Side-chain replacements in a nanobody against a WYL domain protein

The target was a WYL domain-containing protein from Pseudomonadota: MGQDHLRLAIRLERRLYLHYRDAGGRVSQRVVWPFALVYFEQARVLMAWCEQRGDFRNFRADRIAQAELQEDRYPRRRRALLQALRRTRDDAGHSLLPETDSIDR

Starting nanobody, numbered sequentially like the target: QVQLQESGGGLVQAGGSLRLSCAASGHTSSIYRVGWFRQAPGKEREFVGAIIWAGGITSYADSVKDRFTISRDNAKNTVYLEMNNLKPEDTAVYYCAARTKRGGDQHLPDGYDYWGQGTQVTVSS

Structure prediction before any mutation:
Amino acid sequence: MGQDHLRLAIRLERRLYLHYRDAGGRVSQRVVWPFALVYFEQARVLMAWCEQRGDFRNFRADRIAQAELQEDRYPRRRRALLQALRRTRDDAGHSLLPETDSIDR
Amino acid sequence: QVQLQESGGGLVQAGGSLRLSCAASGHTSSIYRVGWFRQAPGKEREFVGAIIWAGGITSYADSVKDRFTISRDNAKNTVYLEMNNLKPEDTAVYYCAARTKRGGDQHLPDGYDYWGQGTQVTVSS
């Protein structure tokens, strides 16, 4: 499994090639810039910038069929990605950070 | 209700540089992403690069990375495309485009809501 690759890619700020299975079972591929792995509603969620979408996305770790660590570092620091995420709002004006039931999550 | 106006196009020799500007007006606070596209004669409009308006994260097509830089002047609501080491294959009409919602594929013209008129860039060998 590629879970060690998730943490390593975050720590090393490297690009990650994901094979992701959506809710309908369809597998697709993308390159992402992973910057956090969080627990949300009892699932592990990878927070990343998606090169194809040009947007932040959250990927359920249990839906990642394969994760391939790339040699290239992504061109932004993790903190810069977090800061950009905090500045960015959805269409309703809400934060893009995963909503939690408590501050300690 | 976003208007975009490109400027800075022209004729340049191979190896040269140009800086294109994309001035945004109207409801610019609604802009999520600005993209640059180009269209050569007989070809489809192709993605060059993009910048997230608020966060400033940039993306580039492989064919132009390391040669092109996108930046934003916060005070002027203007996005720049700085093109260096230009090649004849960079010859095209360059368009800036804006998306005011999240989502969409940044590489596809359908992912953008507002378009400028385009500016011609011609690179001679």

Every structure, gain and loss described here was estimated by computation, not measured.

Round 1. With lysine in place of Asp105 in CDR3, the nanobody ranked far lower than the starting design, which remained the template, the best design so far. Asp105 had only grazed target Gln52, yet the variant could not be placed reliably on the target. So light a contact did not explain the loss, though the charge reversal may have mattered.

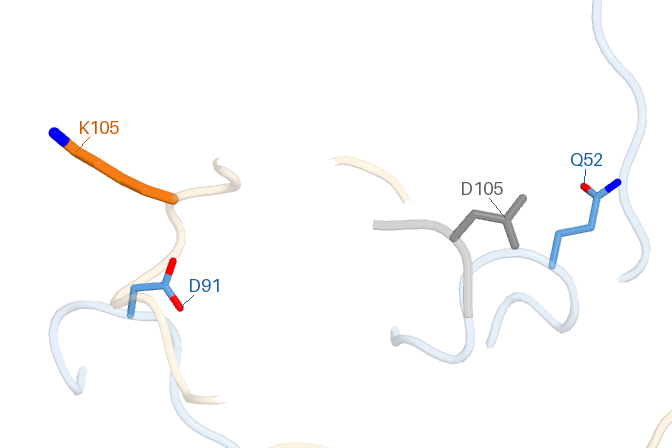
Lysine (orange) in place of Asp105 (gray), with the variant laid onto the template's pose and target Gln52 and Asp91 in blue. Throughout, dashed lines are the polar contacts of just the one model drawn; the text counts only contacts that most of the models share.

Round 2. Valine in place of Ile57 and alanine in place of Ser59, both in CDR2, came out behind in the prediction. Ile57 had nestled among target Trp33, Trp49, Arg76, Leu81 and Ala84, while Ser59 had merely brushed Trp49. No dependable binding mode emerged. The shorter valine may have underfilled this largely nonpolar patch, but neither replacement was tested alone.

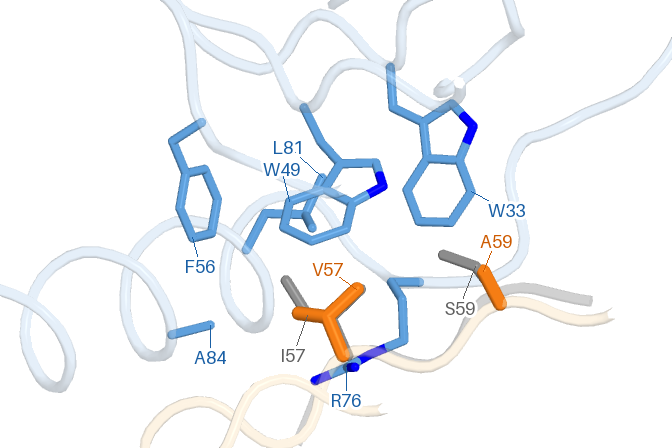
Valine in place of Ile57 and alanine in place of Ser59, with target Trp33, Trp49, Phe56, Arg76, Leu81 and Ala84.

Round 3. Glutamine in place of Ala54 in CDR2, with tyrosine in place of Arg102 in CDR3, sharply decreased predicted affinity. Ala54 had hardly reached target Arg87, whereas Arg102 had formed a salt bridge with target Asp55, hydrogen-bonded to the Phe56 backbone and leaned on Leu96. The variant's placement was uncertain. Losing the arginine seemed the likelier cause, though the two effects could not be separated.

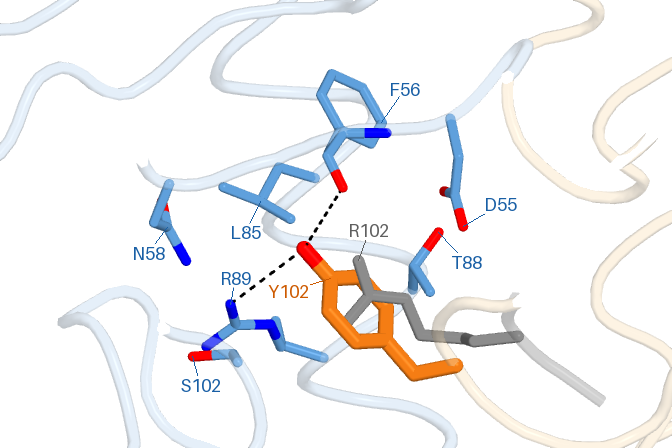
Tyrosine in place of Arg102, with target residues including Asp55, Phe56, Thr88 and Arg89.

Round 4. Valine in place of Arg102, as the sole replacement, ranked far lower. The prediction found no convincing fit. A short, branched hydrocarbon could supply neither the charge that had paired with target Asp55 nor a hydrogen bond to the Phe56 backbone, suggesting that arginine's reach and polarity mattered.

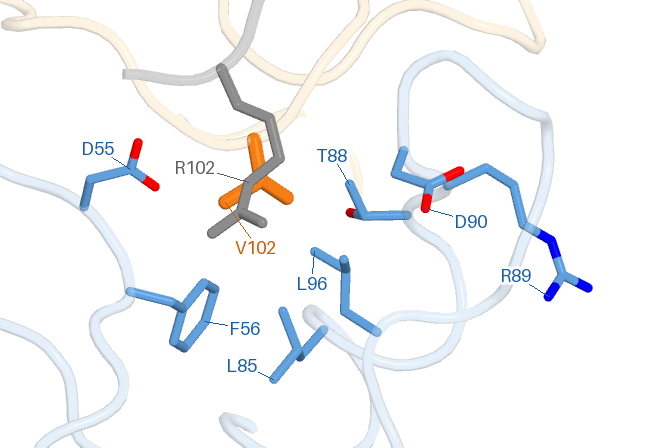
Valine in place of Arg102, with target residues including Asp55, Phe56 and Leu96.

Round 5. Tyrosine in place of Arg33 in CDR1 was predicted to destabilize the complex. Arg33 had hydrogen-bonded to the backbone of target Arg53 and Gly54, and the variant had no well-defined position on the target. Arginine's flexible side chain readily donates hydrogen bonds to backbone carbonyls, a role that a stiff ring with one hydroxyl probably filled poorly.

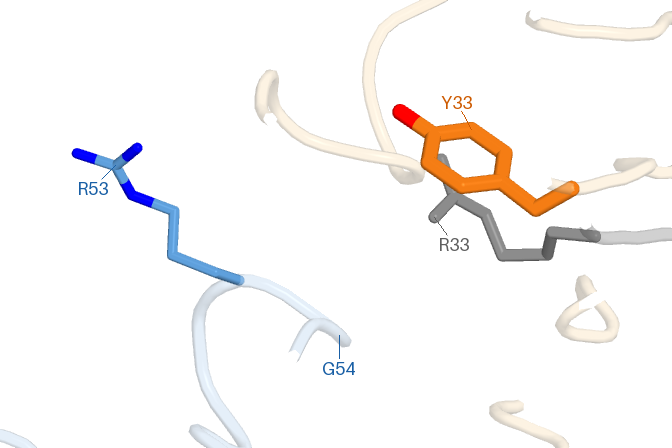
Tyrosine in place of Arg33, with target Arg53 and Gly54.

Round 6. Tyrosine in place of Arg33, now joined by histidine in place of Ser59, came out far behind in the prediction. Again the complex could not be modelled with confidence. The drop exceeded that for tyrosine alone, hinting that a bulkier ring at binder position 59, beside target Trp49, compounded the loss of the arginine's hydrogen bonds.

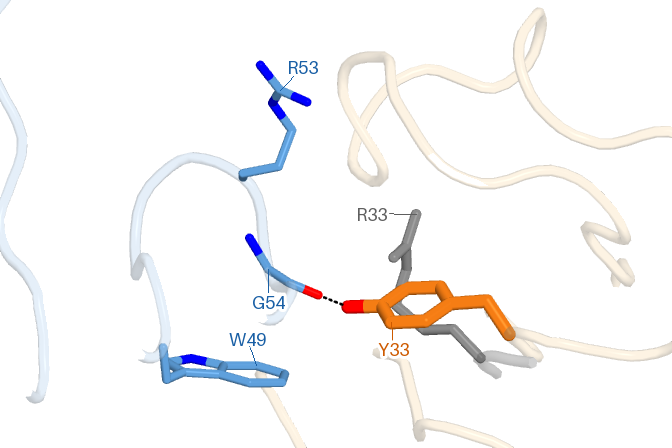
Tyrosine in place of Arg33, with target Trp49, Arg53 and Gly54.

Round 7. With asparagine in place of Ile52 and tryptophan in place of Ile57, predicted affinity decreased steeply. Both CDR2 isoleucines had rested against target Trp49, and no trustworthy arrangement was found without them. One replacement brought a polar amide to a nonpolar surface and the other added considerable bulk, so either could have spoiled the fit.

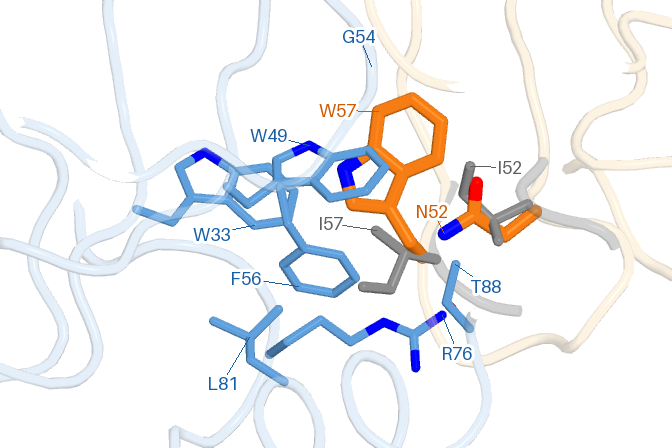
Asparagine in place of Ile52 and tryptophan in place of Ile57, laid onto the template's pose, with target residues including Trp33, Trp49 and Phe56.

Round 8. Aspartate in place of Ile57 ranked far below the template. The isoleucine had covered the patch around target Trp33, Trp49 and Leu81; the aspartate's contacts could not be established. Burying a carboxylate strips away its water, a cost that this mostly hydrophobic site presumably could not repay, even with target Arg76 nearby.

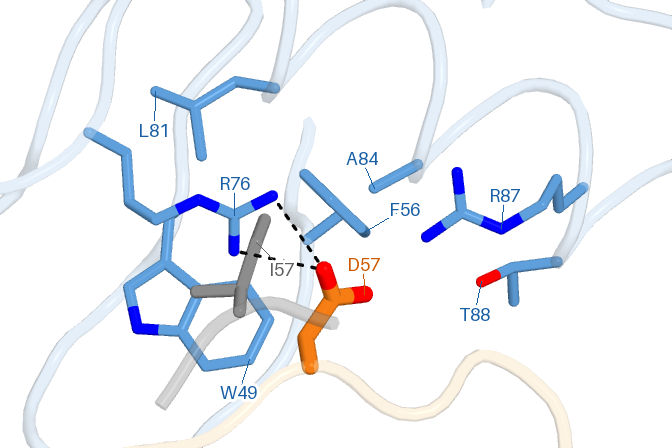
Aspartate in place of Ile57, with target residues including Trp49, Arg76, Leu81 and Ala84.

Round 9. Asparagine in place of Thr100 in CDR3 decreased predicted affinity. Neither residue made lasting contact with the target, but the main-chain hydrogen bond between binder Gln106 and target Gln52 disappeared. The threonine may therefore have helped indirectly, by shaping the loop.

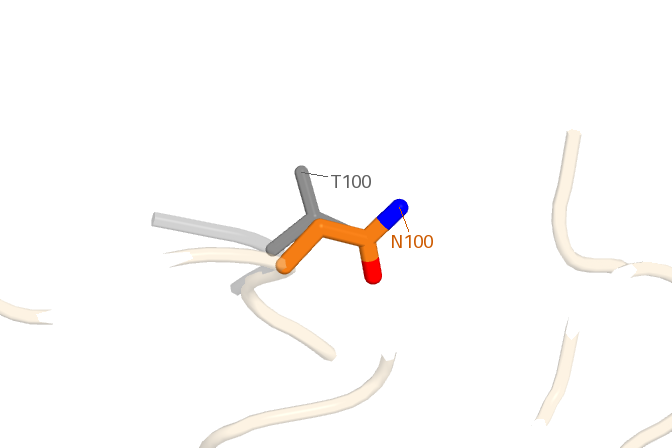
Asparagine in place of Thr100, with no target residue close enough to be drawn.

Round 10. Histidine in place of Gln106 in CDR3 came out ahead in the prediction, and this variant became the template. Glutamine had hydrogen-bonded to the backbone of target Glu51 and Gln52; histidine bonded to that of Gln52 and Arg53, still lying against Arg53 and Gly54. Binder Asp105 gained a salt bridge with target Arg53, which may have helped. Against that, binder Arg102 lost its bridge to target Asp55 and neared the like-charged Arg89, while binder Arg33 and Ile57 lost contacts with target Arg53 and Leu81, respectively.

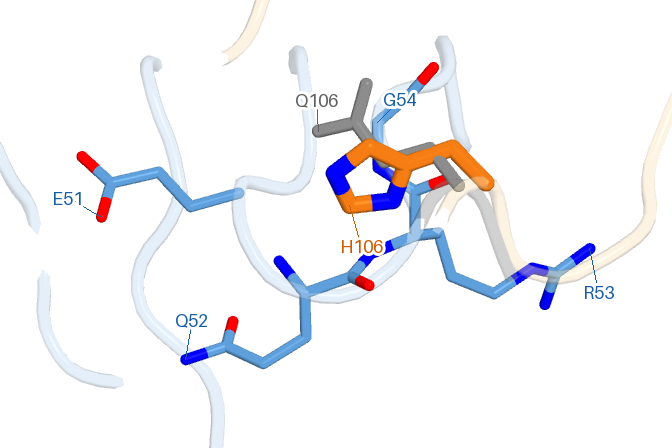
Histidine in place of Gln106, with target Glu51, Gln52, Arg53 and Gly54.

Round 11. Phenylalanine in place of Ile52 ranked lower than the new template. The ring kept the contact with target Trp49 and added Gly54, and binder Arg102 recovered its salt bridge. However, binder Tyr32 no longer lay against target Asp55 and Thr88, and binder Ile57 traded target Phe56 for Trp33. The larger side chain seemed to gain contact by unsettling its neighbours.

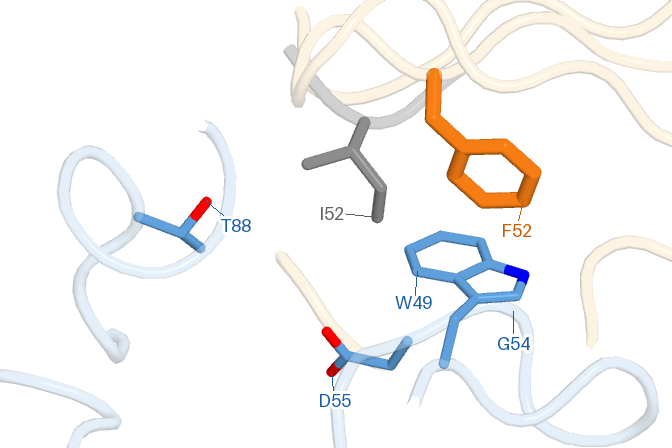
Phenylalanine in place of Ile52, with target Trp49, Gly54, Asp55 and Thr88.

Round 12. Arginine in place of Tyr32 in CDR1 was predicted to destabilize the complex severely. Tyrosine had hydrogen-bonded to target Asp55 and pressed against both it and Thr88. Although arginine could in principle pair with that aspartate, the variant settled into no reliable orientation, so a complementary charge was apparently not enough on this template.

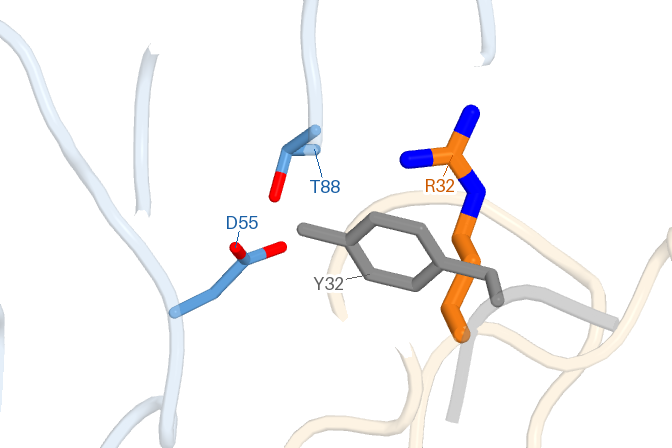
Arginine in place of Tyr32, with target Asp55 and Thr88.

Round 13. Arginine in place of Tyr32, together with leucine in place of Ile52, increased predicted affinity, and both were carried forward. Arg32 formed a salt bridge with target Asp55, while Leu52 extended isoleucine's contact with target Trp49 to Phe56 and Thr88. Binder Arg33, Ala54 and Thr58 gained contacts with target Arg53, Thr88 and Arg76, respectively, and binder Arg102 left target Arg89, though Asp105 lost its salt bridge and His106 a hydrogen bond. Only the leucine distinguished this round from the previous one, so its different branching probably allowed the arginine to fit. Leucine was never tested alone.

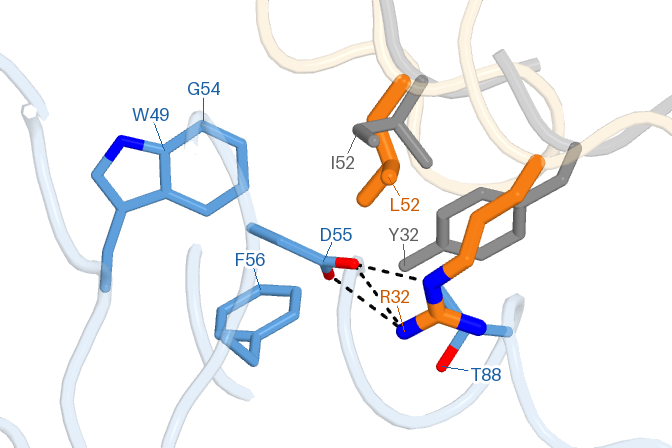
Arginine in place of Tyr32 and leucine in place of Ile52, with target Trp49, Gly54, Asp55, Phe56 and Thr88.

Round 14. Isoleucine in place of Thr58 in CDR2 and serine in place of Asp105 left the design far behind in the prediction. Thr58 had hydrogen-bonded to target Arg76 through both backbone and side chain, and Asp105 had sat against target Gln52. The variant lacked a credible binding mode. The missing hydroxyl, the missing negative charge or both may have been responsible.

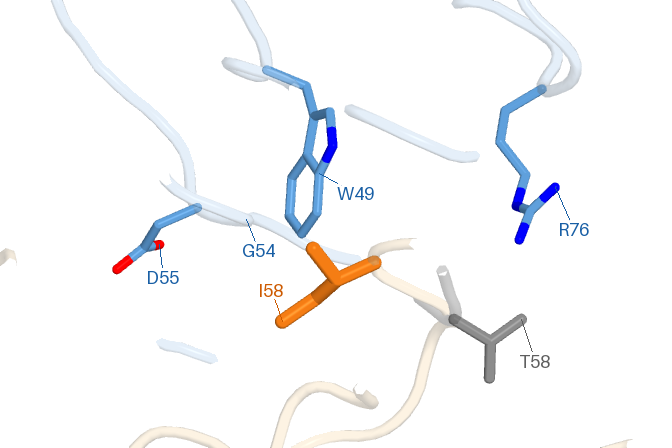
Isoleucine in place of Thr58, laid onto the template's pose, with target Trp49, Gly54, Asp55 and Arg76.

Round 15. With serine in place of Arg102, the nanobody ranked lower. In this template the arginine only skimmed target Asp55, Phe56, Glu99 and Ser102. The new serine made no persistent contact, and binder Thr58 lost its backbone hydrogen bond to target Arg76. A long, positive side chain near acidic residues may have been useful even without a fixed salt bridge.

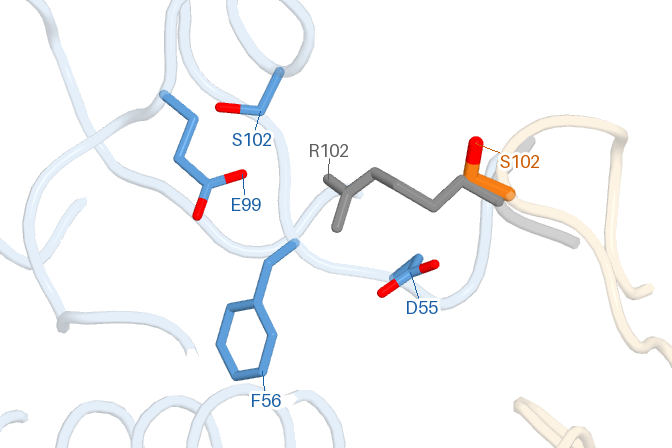
Serine in place of binder Arg102, with target Asp55, Phe56, Glu99 and Ser102.

Round 16. Tyrosine in place of Ile57 and tyrosine in place of Gly104 greatly decreased predicted affinity. Ile57 had fitted against target Trp49, Phe56 and Ala84, while Gly104 in CDR3 had just reached target Arg53. The variant's geometry was unresolved. A large ring could have crowded either site, and removing glycine could have restricted the loop.

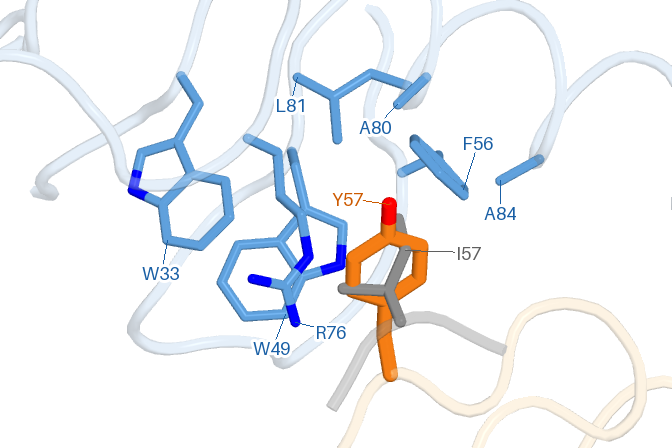
Tyrosine in place of Ile57, with target residues including Trp33, Trp49, Phe56 and Ala84.

Round 17. Glutamine in place of His106, restoring the starting residue, ranked higher and was kept. In this setting both residues hydrogen-bonded to the backbone of target Glu51 and Gln52 and lay against Arg53 and Gly54, and the only other change was the loss of binder Thr58's backbone bond to target Arg76. The contacts thus did not explain the gain. The preference at position 106 had apparently reversed once Arg32 and Leu52 were present.

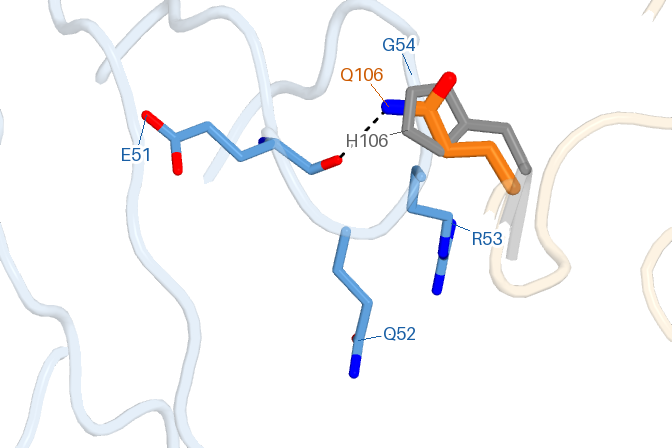
Glutamine in place of His106, with target Glu51, Gln52, Arg53 and Gly54.

The best design overall came from round 17 and differed from the start only by arginine in place of Tyr32 and leucine in place of Ile52. It ranked far higher than the starting nanobody, and its interface was predicted with confidence.

Final sequence: QVQLQESGGGLVQAGGSLRLSCAASGHTSSIRRVGWFRQAPGKEREFVGAILWAGGITSYADSVKDRFTISRDNAKNTVYLEMNNLKPEDTAVYYCAARTKRGGDQHLPDGYDYWGQGTQVTVSS

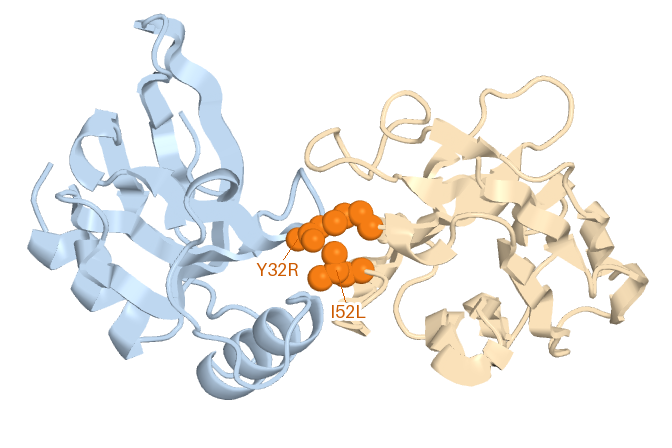
The whole final complex, with the target in pale blue, the binder in pale orange and the side chains that differ from the start as orange spheres.

Against this target, the predictions favored medium-sized aliphatic side chains on the surface around target Trp49 and Phe56: leucine at binder position 52 and isoleucine at 57, with Ala54 against target Thr88. They also favored polar partners for the target stretch from Glu51 to Asp55. Binder Arg33 and Gln106 hydrogen-bonded to its backbone, binder Asp105 and His107 rested against target Gln52, and binder Arg32 paired with target Asp55, though that arginine came out ahead only alongside Leu52. Binder Arg102 and Thr100 were best retained despite little or no final contact.

The predictions disfavored a negative charge at binder position 57, an aromatic ring at 33 or 52, lysine at 105 and every uncharged residue tried at 102. Designs with a smaller or aromatic residue at 57, or without the hydroxyl at 58, also ranked lower, although each carried a second replacement that may have shared the blame.